The binder, an antibody Fv, covers a mixed surface on a SnoaL-like domain-containing protein: the side of a helix, the acidic loop that follows it, and neighbouring loops and strands bearing aromatic and charged side chains. All the structures and outcomes here are computed, so each verdict comes from a prediction and none from an experiment.

Target sequence: MSDAIRQWMEKYITAWTTNKPEDIRALFTEDAVYATRPYDPDAWRGHEQIVERWLTAADEPDEWTFEWSPLGSDGDLHFVQGRTTYLGDRPSYENLWVVRLGPAGRATAFTEWFMERKA

Starting design: VH: QVQLQQSGSEMARPGASVKLPCKASGDPSVFREIHWVKQRHGHGPEWIGNIMTYSDVINYAEKFKNKVTLTVDRSSRTVYMHLSRLTSEDSAVYYCTRLPKYTPDDYWGQGTSLTVSS VL: DILMTQTPLSLPVSLGDQASISCRSSQNLLDYRGNIFLEWYLQRPGQSPKLLIYKASDRASGVPDRFSGSGSGTDFTLKISRVEAEDLGIYYCFQGLYFPLTFGGGTKLEIK

Computed backbone of the complex, before any changes:
């Protein structure tokens, strides 16, 4: 099990909890790509877009819980299975996160796959 | 009953500062993220910024960044908008609101009418 | 900044008419989860704005089904199937996806 992906996931959960721009930027390289689907034509590119789009869609930590486990890796490419549960009247999701980590432990690419959880 | 309670009117002199409250009551989810909107007489509404009351994250529209400061008092469930260096251009109705985002409900204060006398 | 362009600026009607208001955004308003962050508000004289439609097509709580929203991409429409006196006022479209959040210029629905 790679410590790099575990540390990155901990930083992601921190950023999700704090929503501070500096915590969000710490996850990504300056030219990183944040895709919300495979082959995303509208991917967020670079810190400015990633922070802006994160903050407009931000959750407060009292709204969600998240469970995750690593599925595997191939070099710098890591696969994480997750389950996001939203409290209240919004959909919850099962997740596959595909993370490519750079040398400094920041993601150069991050792709969310998600499926709305059936009731 | 969910409400965003604002003061009705405020008067100020040019160059002064004012602090406009927005108090949330009812469902705690209304307090989670508060937006502020300016509407000058005869004009459309204009977004000023928001505050995420749990995480203390604040965003401002660029034109208001040096005019407005948002703060929160969680114990009283009140957000404050501080306006500084007032001019006649700051005379407007100011609304606080919880926008719908993902839900079918919005909540708006009744608005505070600020008059900056020339 | 995202420009929200509404047409027409003024829409004179008789009660009982159908009304249609258009809104065009300078960018796509689809978020990463597939939600469209386009809202319609009505502001009656002397009142706060009030939500009619969110997610481009979903009616807010308590909004009559004579109001309907449609559209995708950058082009959106609000329709009122039979205008009633309480529907008069100024309609604004609004995007909630990109900072600064922005309103359209408004469409005044008024009696002929």
């Amino acid at each position: 099990m790679s410590d790099a992906i575990r540390q990155w996931m901990e930083k992601y959960i921190t950023a999700w909890t704090t929503n501070k721009p500096e915590d969000i930027r710490a996850l990504f390289t300056e030219d990183a790509v944040y895709a919300t689907r495979p082959y995303d034509p509208d991917a967020w590119r670079g810190h400015e877009q990633i922070v802006e789009r994160w903050l407009t869609a931000a959750d407060e930590p009292d709204e969600w819980t998240f469970e995750w486990s690593p599925l595997g890796s191939d070099g710098d490419l890591h696969f994480v299975q997750g389950r996001t549960t939203y409290l209240g009247d919004r959909p919850s999701y099962e997740n596959l996160w595909v993370v490519r980590l750079g040398p400094a432990g920041r993601a150069t690419a991050f792709t969310e796959w998600f499926m709305e959880r059936k009731a | 009953q969910v409400q965003l309670q604002q003061s009705g009117s405020e008067m100020a002199r040019p160059g002064a500062s004012v602090k406009l409250p927005c108090k949330a009551s009812g469902d705690p989810s209304v307090f989670r993220e508060i937006h502020w909107v300016k509407q000058r007489h005869g004009h459309g509404p204009e977004w000023i910024g928001n505050i995420m009351t749990y995480s203390d994250v604040i965003n401002y529209a660029e034109k208001f960044k040096n005019k407005v400061t948002l703060t929160v008092d969680r114990s009283s469930r009140t957000v404050y908008m501080h306006l500084s260096r007032l001019t006649s251009e700051d005379s407007a109705v100011y609304y606080c609101t919880r926008l719908p985002k993902y839900t079918p409900d919005d909540y708006w204060g009744q608005g505070t009418s600020l008059t900056v006398s020339s | 900044d995202i420009l929200m362009t509404q047409t027409p600026l003024s829409l004179p009607v008789s009660l009982g008419d159908q009304a249609s208001i258009s809104c065009r955004s300078s960018q796509n308003l689809l978020d990463y989860r597939g939600n469209i962050f386009l809202e319609w508000y009505l502001q009656r004289p002397g009142q706060s704005p009030k939500l009619l439609i969110y997610k481009a097509s979903d009616r807010a709580s308590g909004v009559p089904d004579r109001f309907s929203g449609s559209g995708s991409g950058t082009d959106f429409t609000l329709k009122i199937s039979r205008v009633e006196a309480e529907d008069l006022g100024i309609y604004y479209c609004f995007q909630g996806l990109y900072f600064p959040l922005t309103f359209g210029g408004g469409t005044k629905l008024e009696i002929k």

Binder residues carry H: for the heavy chain or L: for the light chain, and target residues have no prefix. Numbering runs sequentially along each chain rather than following an antibody scheme. At the outset, the heavy chain gathers around the loop containing Glu60, while the light chain reaches Arg53 and Thr56 on the helix and Tyr86, Tyr93 and Phe114 on the strands. The starting design is the current lead until a variant beats it.

The first variant combines H:Lys101→Tyr with L:Tyr32→Arg. The lysine, in CDR-H3, hydrogen-bonds to the backbone of Ala58, and the tyrosine, in CDR-L1, rests against Thr36 and Phe114. With both substitutions, the binder is predicted to bind far worse. No reliable arrangement of the complex emerges, so there are no new contacts to read. Losing a flexible hydrogen-bond donor could matter, as could putting a charge in place of a packing ring, but the two effects cannot be separated.

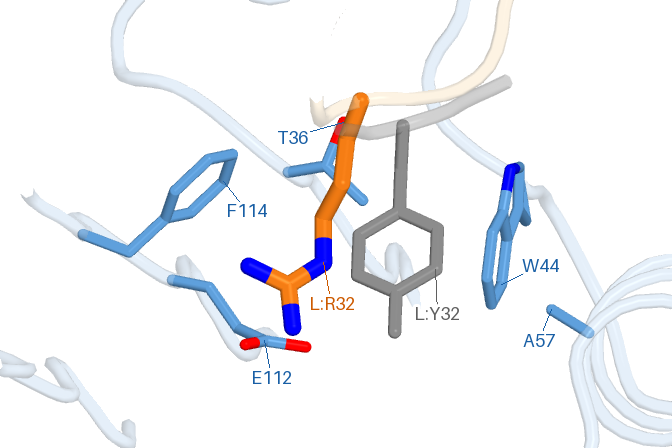
L:Tyr32→Arg laid onto the earlier design's pose near Thr36, Trp44 and Phe114, with the old side chain gray, the new one orange and target residues blue. These views use one predicted model apiece and draw its polar contacts as dashes; only those that persist from model to model count as bonds in the text.

Next, L:Tyr32→Trp is paired with L:Phe99→Leu, changing the ring on Thr36 and Phe114 along with a CDR-L3 ring that lies against Thr56. The pair seems to hurt predicted binding badly. Again the binder's placement is uncertain. Both replacements are hydrophobic, which suggests that size and shape matter at one or both sites.

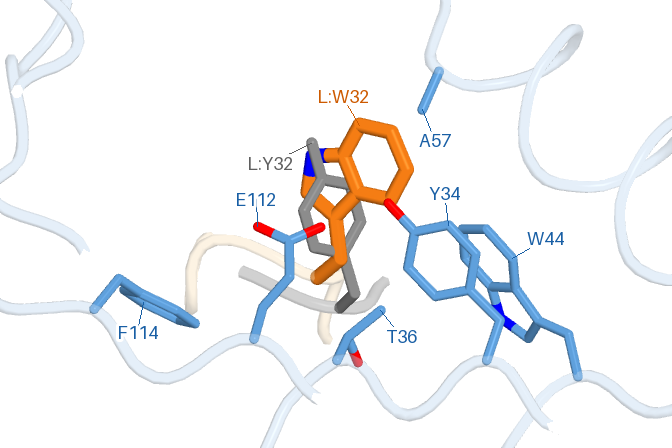
L:Tyr32→Trp with Thr36, Trp44, Glu112 and Phe114.

H:Met52→Arg replaces a CDR-H2 side chain that packs against Ala58 and Glu60. The computed consequence for complex formation is a loss. An arginine might seem a natural partner for Glu60, but the model finds no convincing way to seat this variant. Perhaps the site needs methionine's uncharged packing more than a complementary charge.

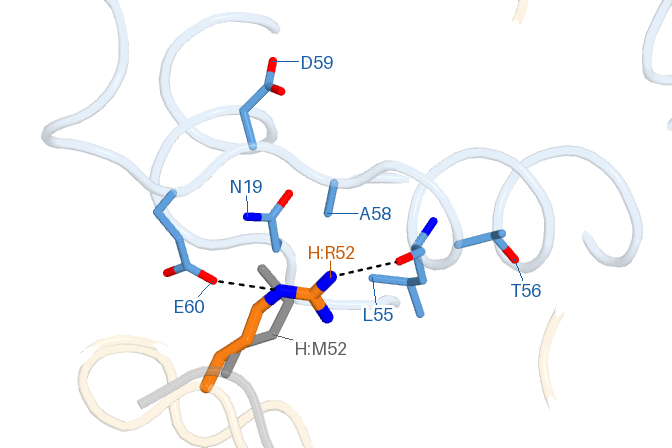
H:Met52→Arg with Ala58, Asp59 and Glu60.

L:Leu30→Pro alters a CDR-L1 residue that has no consistent contact with the target. According to the prediction, this variant binds about as well as the current lead, which stays in place. The proline makes no regular contact either. Elsewhere, H:Met52 reaches Asp59 and H:Tyr102 reaches Pro91, while the H:Arg32 salt bridge to Glu63 and the H:Lys101 bond to Ala58 disappear. These shifts may simply offset one another.

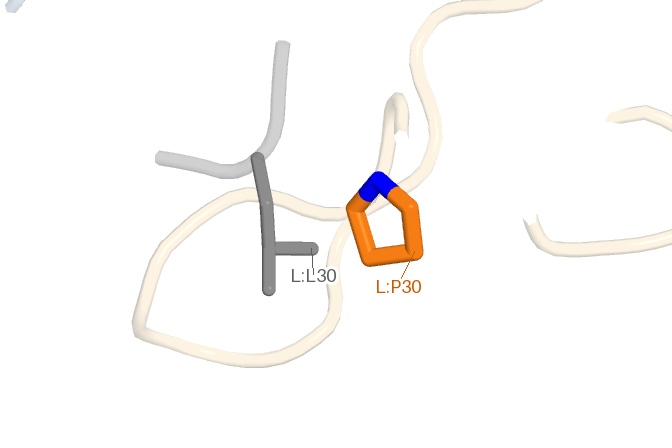
L:Leu30→Pro, with no target residue near enough to be drawn.

L:Leu97→Asp changes a CDR-L3 residue that only grazes Arg53 and Thr56. If this substitution is made, the binder is expected to bind far better, and the variant becomes the current lead. L:Asp97 forms a backbone hydrogen bond with Thr56, and across the interface H:Tyr54 gains a hydrogen bond to Asp62 and H:Met52 packs against Asn19. A small acidic residue probably suits this polar stretch of helix, next to the positive Arg53, better than a leucine with little to bury, although no salt bridge appears in this model.

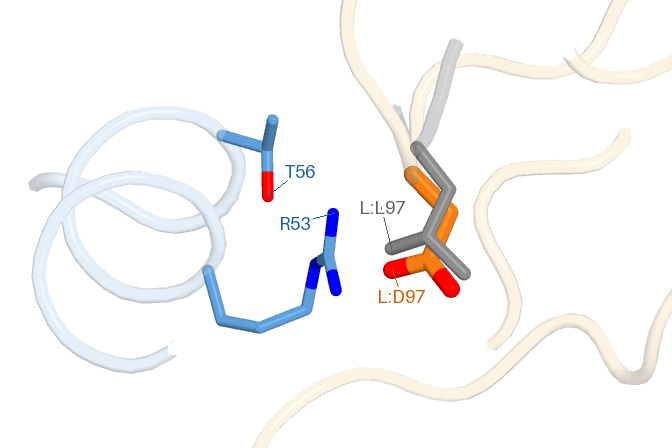
L:Leu97→Asp beside Arg53 and Thr56.

On that background, L:Leu30→His comes together with L:Arg33→Val. The leucine now touches Asp42, while the arginine hydrogen-bonds to Tyr86, lies against Tyr93 and Phe114, and forms a salt bridge with Glu112. The change seems to hurt modelled binding. The histidine adds hydrogen bonds to Asp42 and, through backbone, to Arg53, but the valine keeps only Phe114. The likelier cost is the arginine, whose length and charge suit a patch of aromatic rings around an acid, though neither substitution is tested alone.

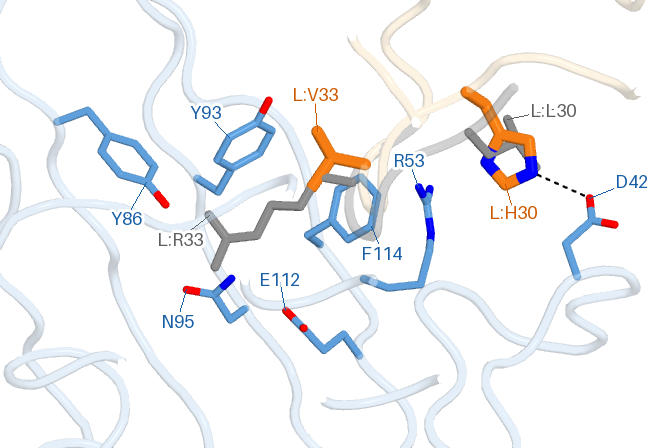
L:Arg33→Val and L:Leu30→His with Asp42, Arg53, Tyr86, Tyr93, Glu112 and Phe114.

H:Met52→Arg is then tried in the lead carrying L:Asp97, where the methionine packs against Asn19, Ala58 and Glu60. The predicted result is a large loss in binding. This time the arginine can be seen forming a salt bridge with Glu60 and a hydrogen bond to the Ala58 backbone. However, H:Thr53 and H:Tyr54 lose their backbone hydrogen bonds to Glu60, and H:Glu33 ends up near that same acid. The bulkier, charged side chain appears to disturb how CDR-H2 meets the loop, which would also fit its earlier showing.

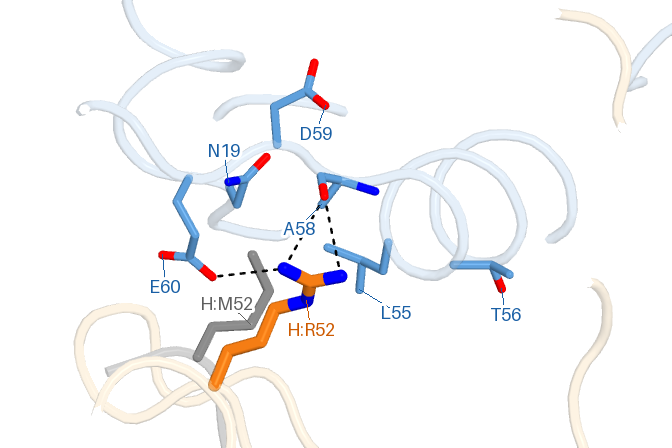
H:Met52→Arg with Asn19, Leu55, Ala58 and Glu60.

L:Phe99→Arg removes a ring that now lies across Leu55 and Thr56, at a position that also has a backbone hydrogen bond with Glu52. According to the prediction, the variant binds far worse than the current lead. The arginine touches Glu52 and Thr56 without making a salt bridge, and both the Leu55 contact and the bond to Glu52 are gone. So is the bond between L:Asp97 and Thr56. A broad nonpolar face against the helix probably helps hold all of CDR-L3 in place.

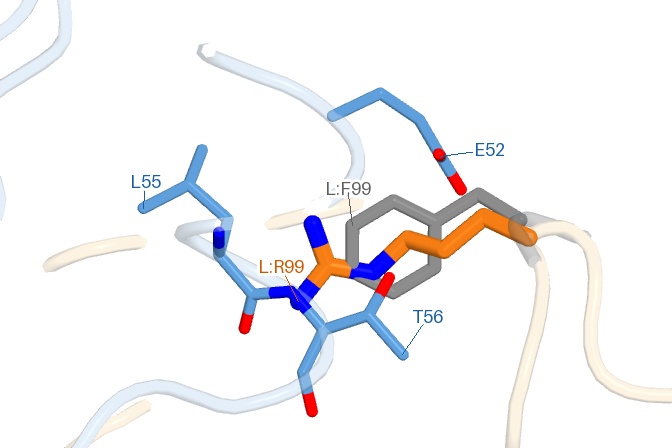
L:Phe99→Arg against Glu52, Leu55 and Thr56.

H:Tyr102→Leu targets a CDR-H3 residue that hydrogen-bonds to the Ala57 backbone and packs against Arg90. With leucine here, the binder is expected to bind less well. The new side chain merely brushes Arg90 and Pro91, and neighbouring H:Lys101 loses its bond to the Thr56 backbone. H:Thr103 picks up contact with Arg90, but that apparently cannot replace the reach and hydrogen bonding of the tyrosine.

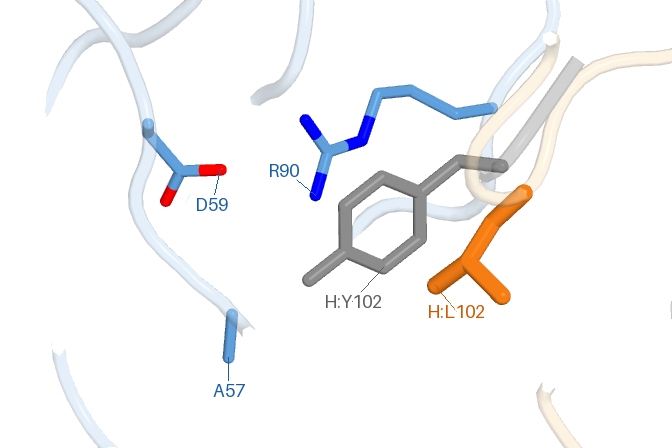
H:Tyr102→Leu with Ala57, Asp59 and Arg90.

L:Asp31→Glu lengthens a CDR-L1 side chain that has only glancing contact with Thr36 and Ala57. The change seems to help predicted binding greatly, and this variant takes over as the current lead. The glutamate itself hardly reaches Thr36. Elsewhere, L:Asp97 gains a salt bridge with Arg53 and H:Tyr102 packs against Ala57, while a few contacts, including H:Val57 with Leu55, drop away. The residue's own contacts do not explain the gain, which may come from a resettling of the whole binder.

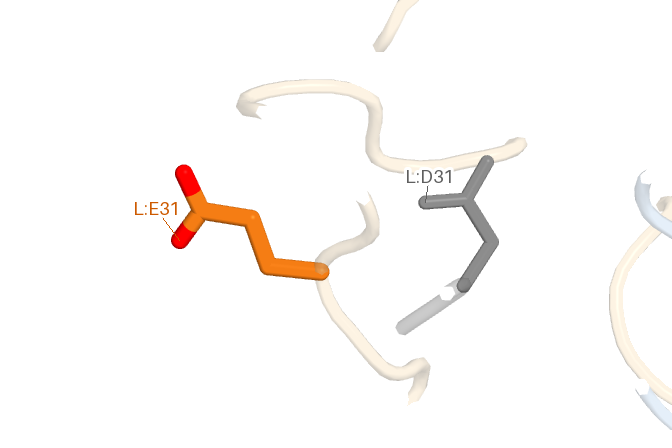
L:Asp31→Glu, with the old binder laid onto the new pose and no target residue close enough to be drawn.

H:Tyr102→Glu puts an acid in place of the ring that now packs against both Ala57 and Arg90 and bonds to the Ala57 backbone. The computed effect on complex formation is a large loss. The glutamate does form a salt bridge with Arg90, and L:Glu31 finds another with Arg37, but the position loses its hold on Ala57. Charge pairing seems a poor exchange for that packing and hydrogen bond, particularly with the acidic Asp59 nearby.

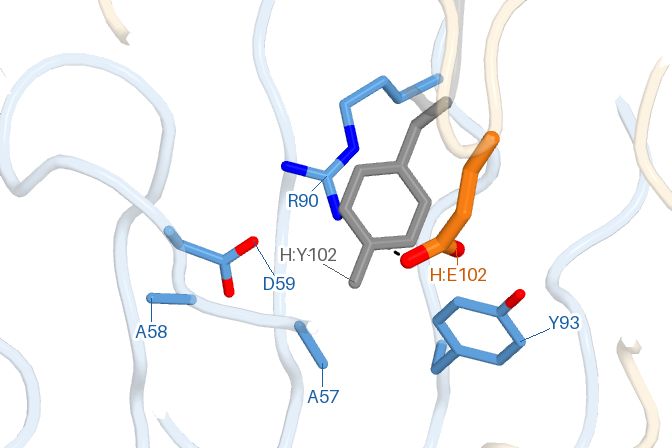
H:Tyr102→Glu with Ala57, Asp59, Arg90 and Tyr93.

H:Tyr102→Phe removes only the hydroxyl from the same residue on Ala57 and Arg90. According to the prediction, this variant binds worse than the current lead. The ring still packs against both partners, but the hydrogen bond to the Ala57 backbone is missing. Leucine, glutamate and phenylalanine all lack that bond, so the hydroxyl is probably an important part of what tyrosine contributes.

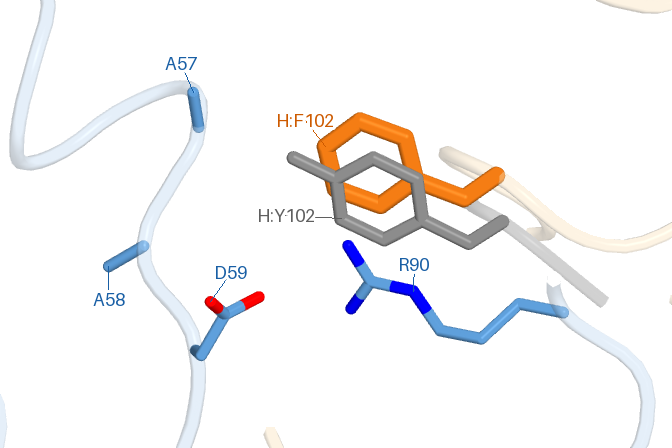
H:Tyr102→Phe with Ala57, Ala58, Asp59 and Arg90.

The next variant joins H:Ser55→Asn to L:Leu30→Pro. The serine, in CDR-H2, hydrogen-bonds to Asn19 and Glu60, and the leucine now touches Asp42 and Arg53. If both substitutions are made, the binder is predicted to bind better, and the pair is carried into the current lead. The asparagine gives up Glu60, bonds to the backbones of Thr18 and Asn19, and packs against Lys20. H:Tyr54 also gains a bond to Asn19, while the proline keeps only Asp42. An amide is well suited to exposed backbone, and the proline made little difference earlier, but that was in another background, so the credit stays with the pair.

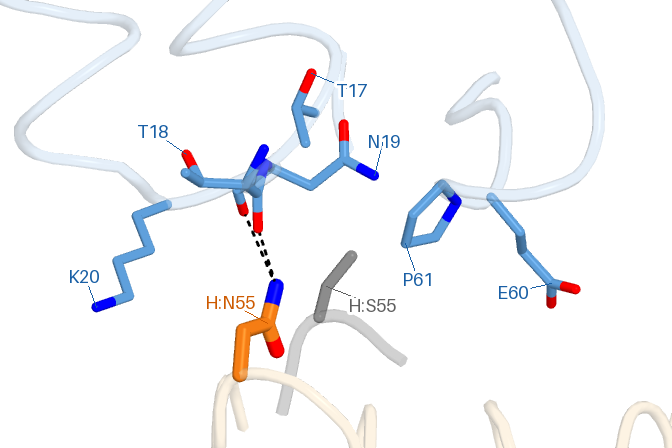
H:Ser55→Asn with Thr18, Asn19, Lys20 and Glu60.

L:Phe37→Leu and L:Phe99→Tyr alter a CDR-L1 ring resting on Ala57 and the CDR-L3 ring lying along Glu52, Leu55 and Thr56. Together they seem to do little to modelled binding, and neither is kept. The tyrosine preserves the contacts of the phenylalanine, whereas the leucine leaves Ala57 and only skims Thr56. L:Tyr32 gains a hydrogen bond to Glu112. Position 99 appears to tolerate a hydroxyl when the ring remains, though opposing effects could be hidden within the pair.

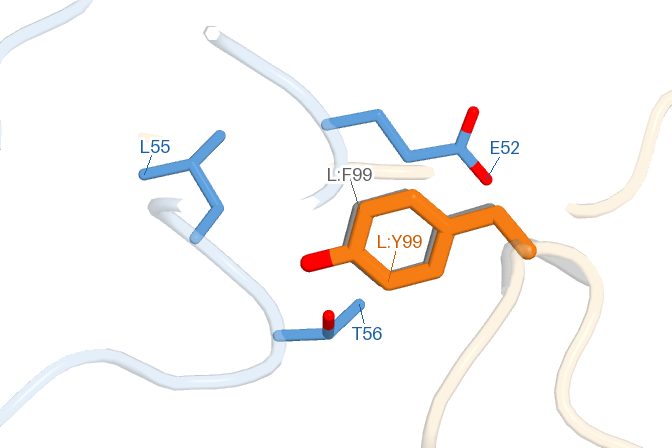
L:Phe99→Tyr against Glu52, Leu55 and Thr56.

H:Tyr54→Val shortens a CDR-H2 residue that hydrogen-bonds to Asn19 and packs against Pro61. The predicted consequence for binding is a loss. The valine makes no lasting contact with the target, H:Asn55 loses its bond to Thr18, and H:Val57 comes away from Leu55. The tyrosine probably spans the gap between the two target loops and steadies its neighbours, which a short branched side chain cannot do.

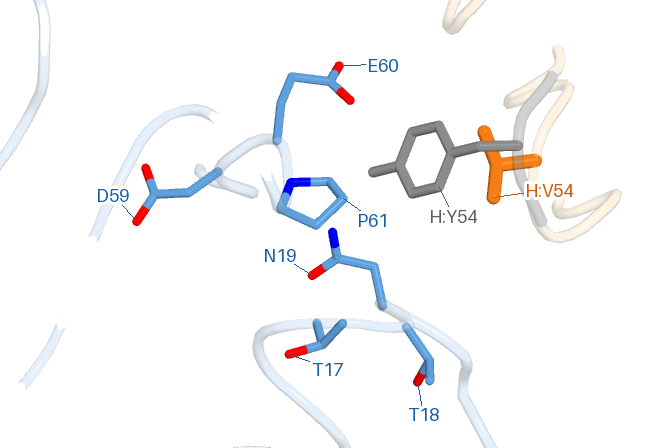
H:Tyr54→Val with Thr18, Asn19, Glu60 and Pro61.

The best design overall therefore carries L:Leu97→Asp, L:Asp31→Glu, H:Ser55→Asn and L:Leu30→Pro. It is predicted to bind far better than the starting design, and its interface is modelled with confidence.

Final design: VH: QVQLQQSGSEMARPGASVKLPCKASGDPSVFREIHWVKQRHGHGPEWIGNIMTYNDVINYAEKFKNKVTLTVDRSSRTVYMHLSRLTSEDSAVYYCTRLPKYTPDDYWGQGTSLTVSS VL: DILMTQTPLSLPVSLGDQASISCRSSQNLPEYRGNIFLEWYLQRPGQSPKLLIYKASDRASGVPDRFSGSGSGTDFTLKISRVEAEDLGIYYCFQGDYFPLTFGGGTKLEIK

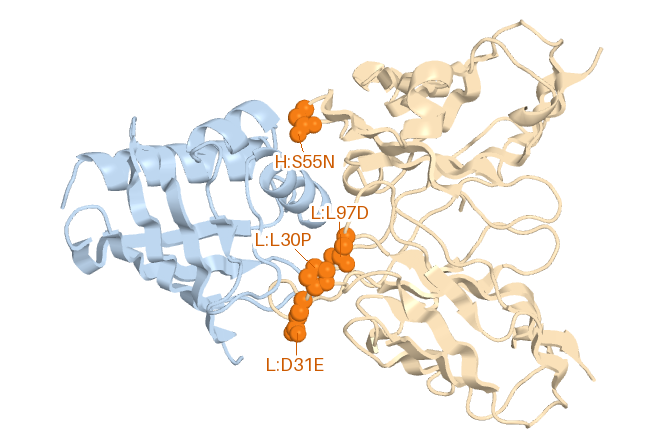
The whole final complex, with the target pale blue, the binder pale orange and the side chains that differ from the start as orange spheres.

Along the target's helix, the predictions favor a small acid at L:97 beside Arg53 and Thr56, an aromatic ring at L:99 over Leu55, and tyrosine at H:102, bonding to the Ala57 backbone and packing against Arg90. Around Asn19 and the acidic loop, they favor uncharged methionine at H:52, tyrosine at H:54 and, together with proline at L:30, asparagine at H:55. In the final model, H:Arg32 and H:Arg98 supply the salt bridges to that loop. In CDR-L1, glutamate is preferred to aspartate at L:31, for reasons that appear indirect. L:Tyr32 and L:Arg33, like H:Lys101, look worth keeping, although they are only ever changed in pairs.

The substitutions to avoid are those that shorten a well-placed tyrosine, remove the hydroxyl at H:102, or put a charge in place of a packing side chain at H:52, H:102 or L:99. In these models, even a new salt bridge does not make up for the packing and backbone hydrogen bonds it displaces.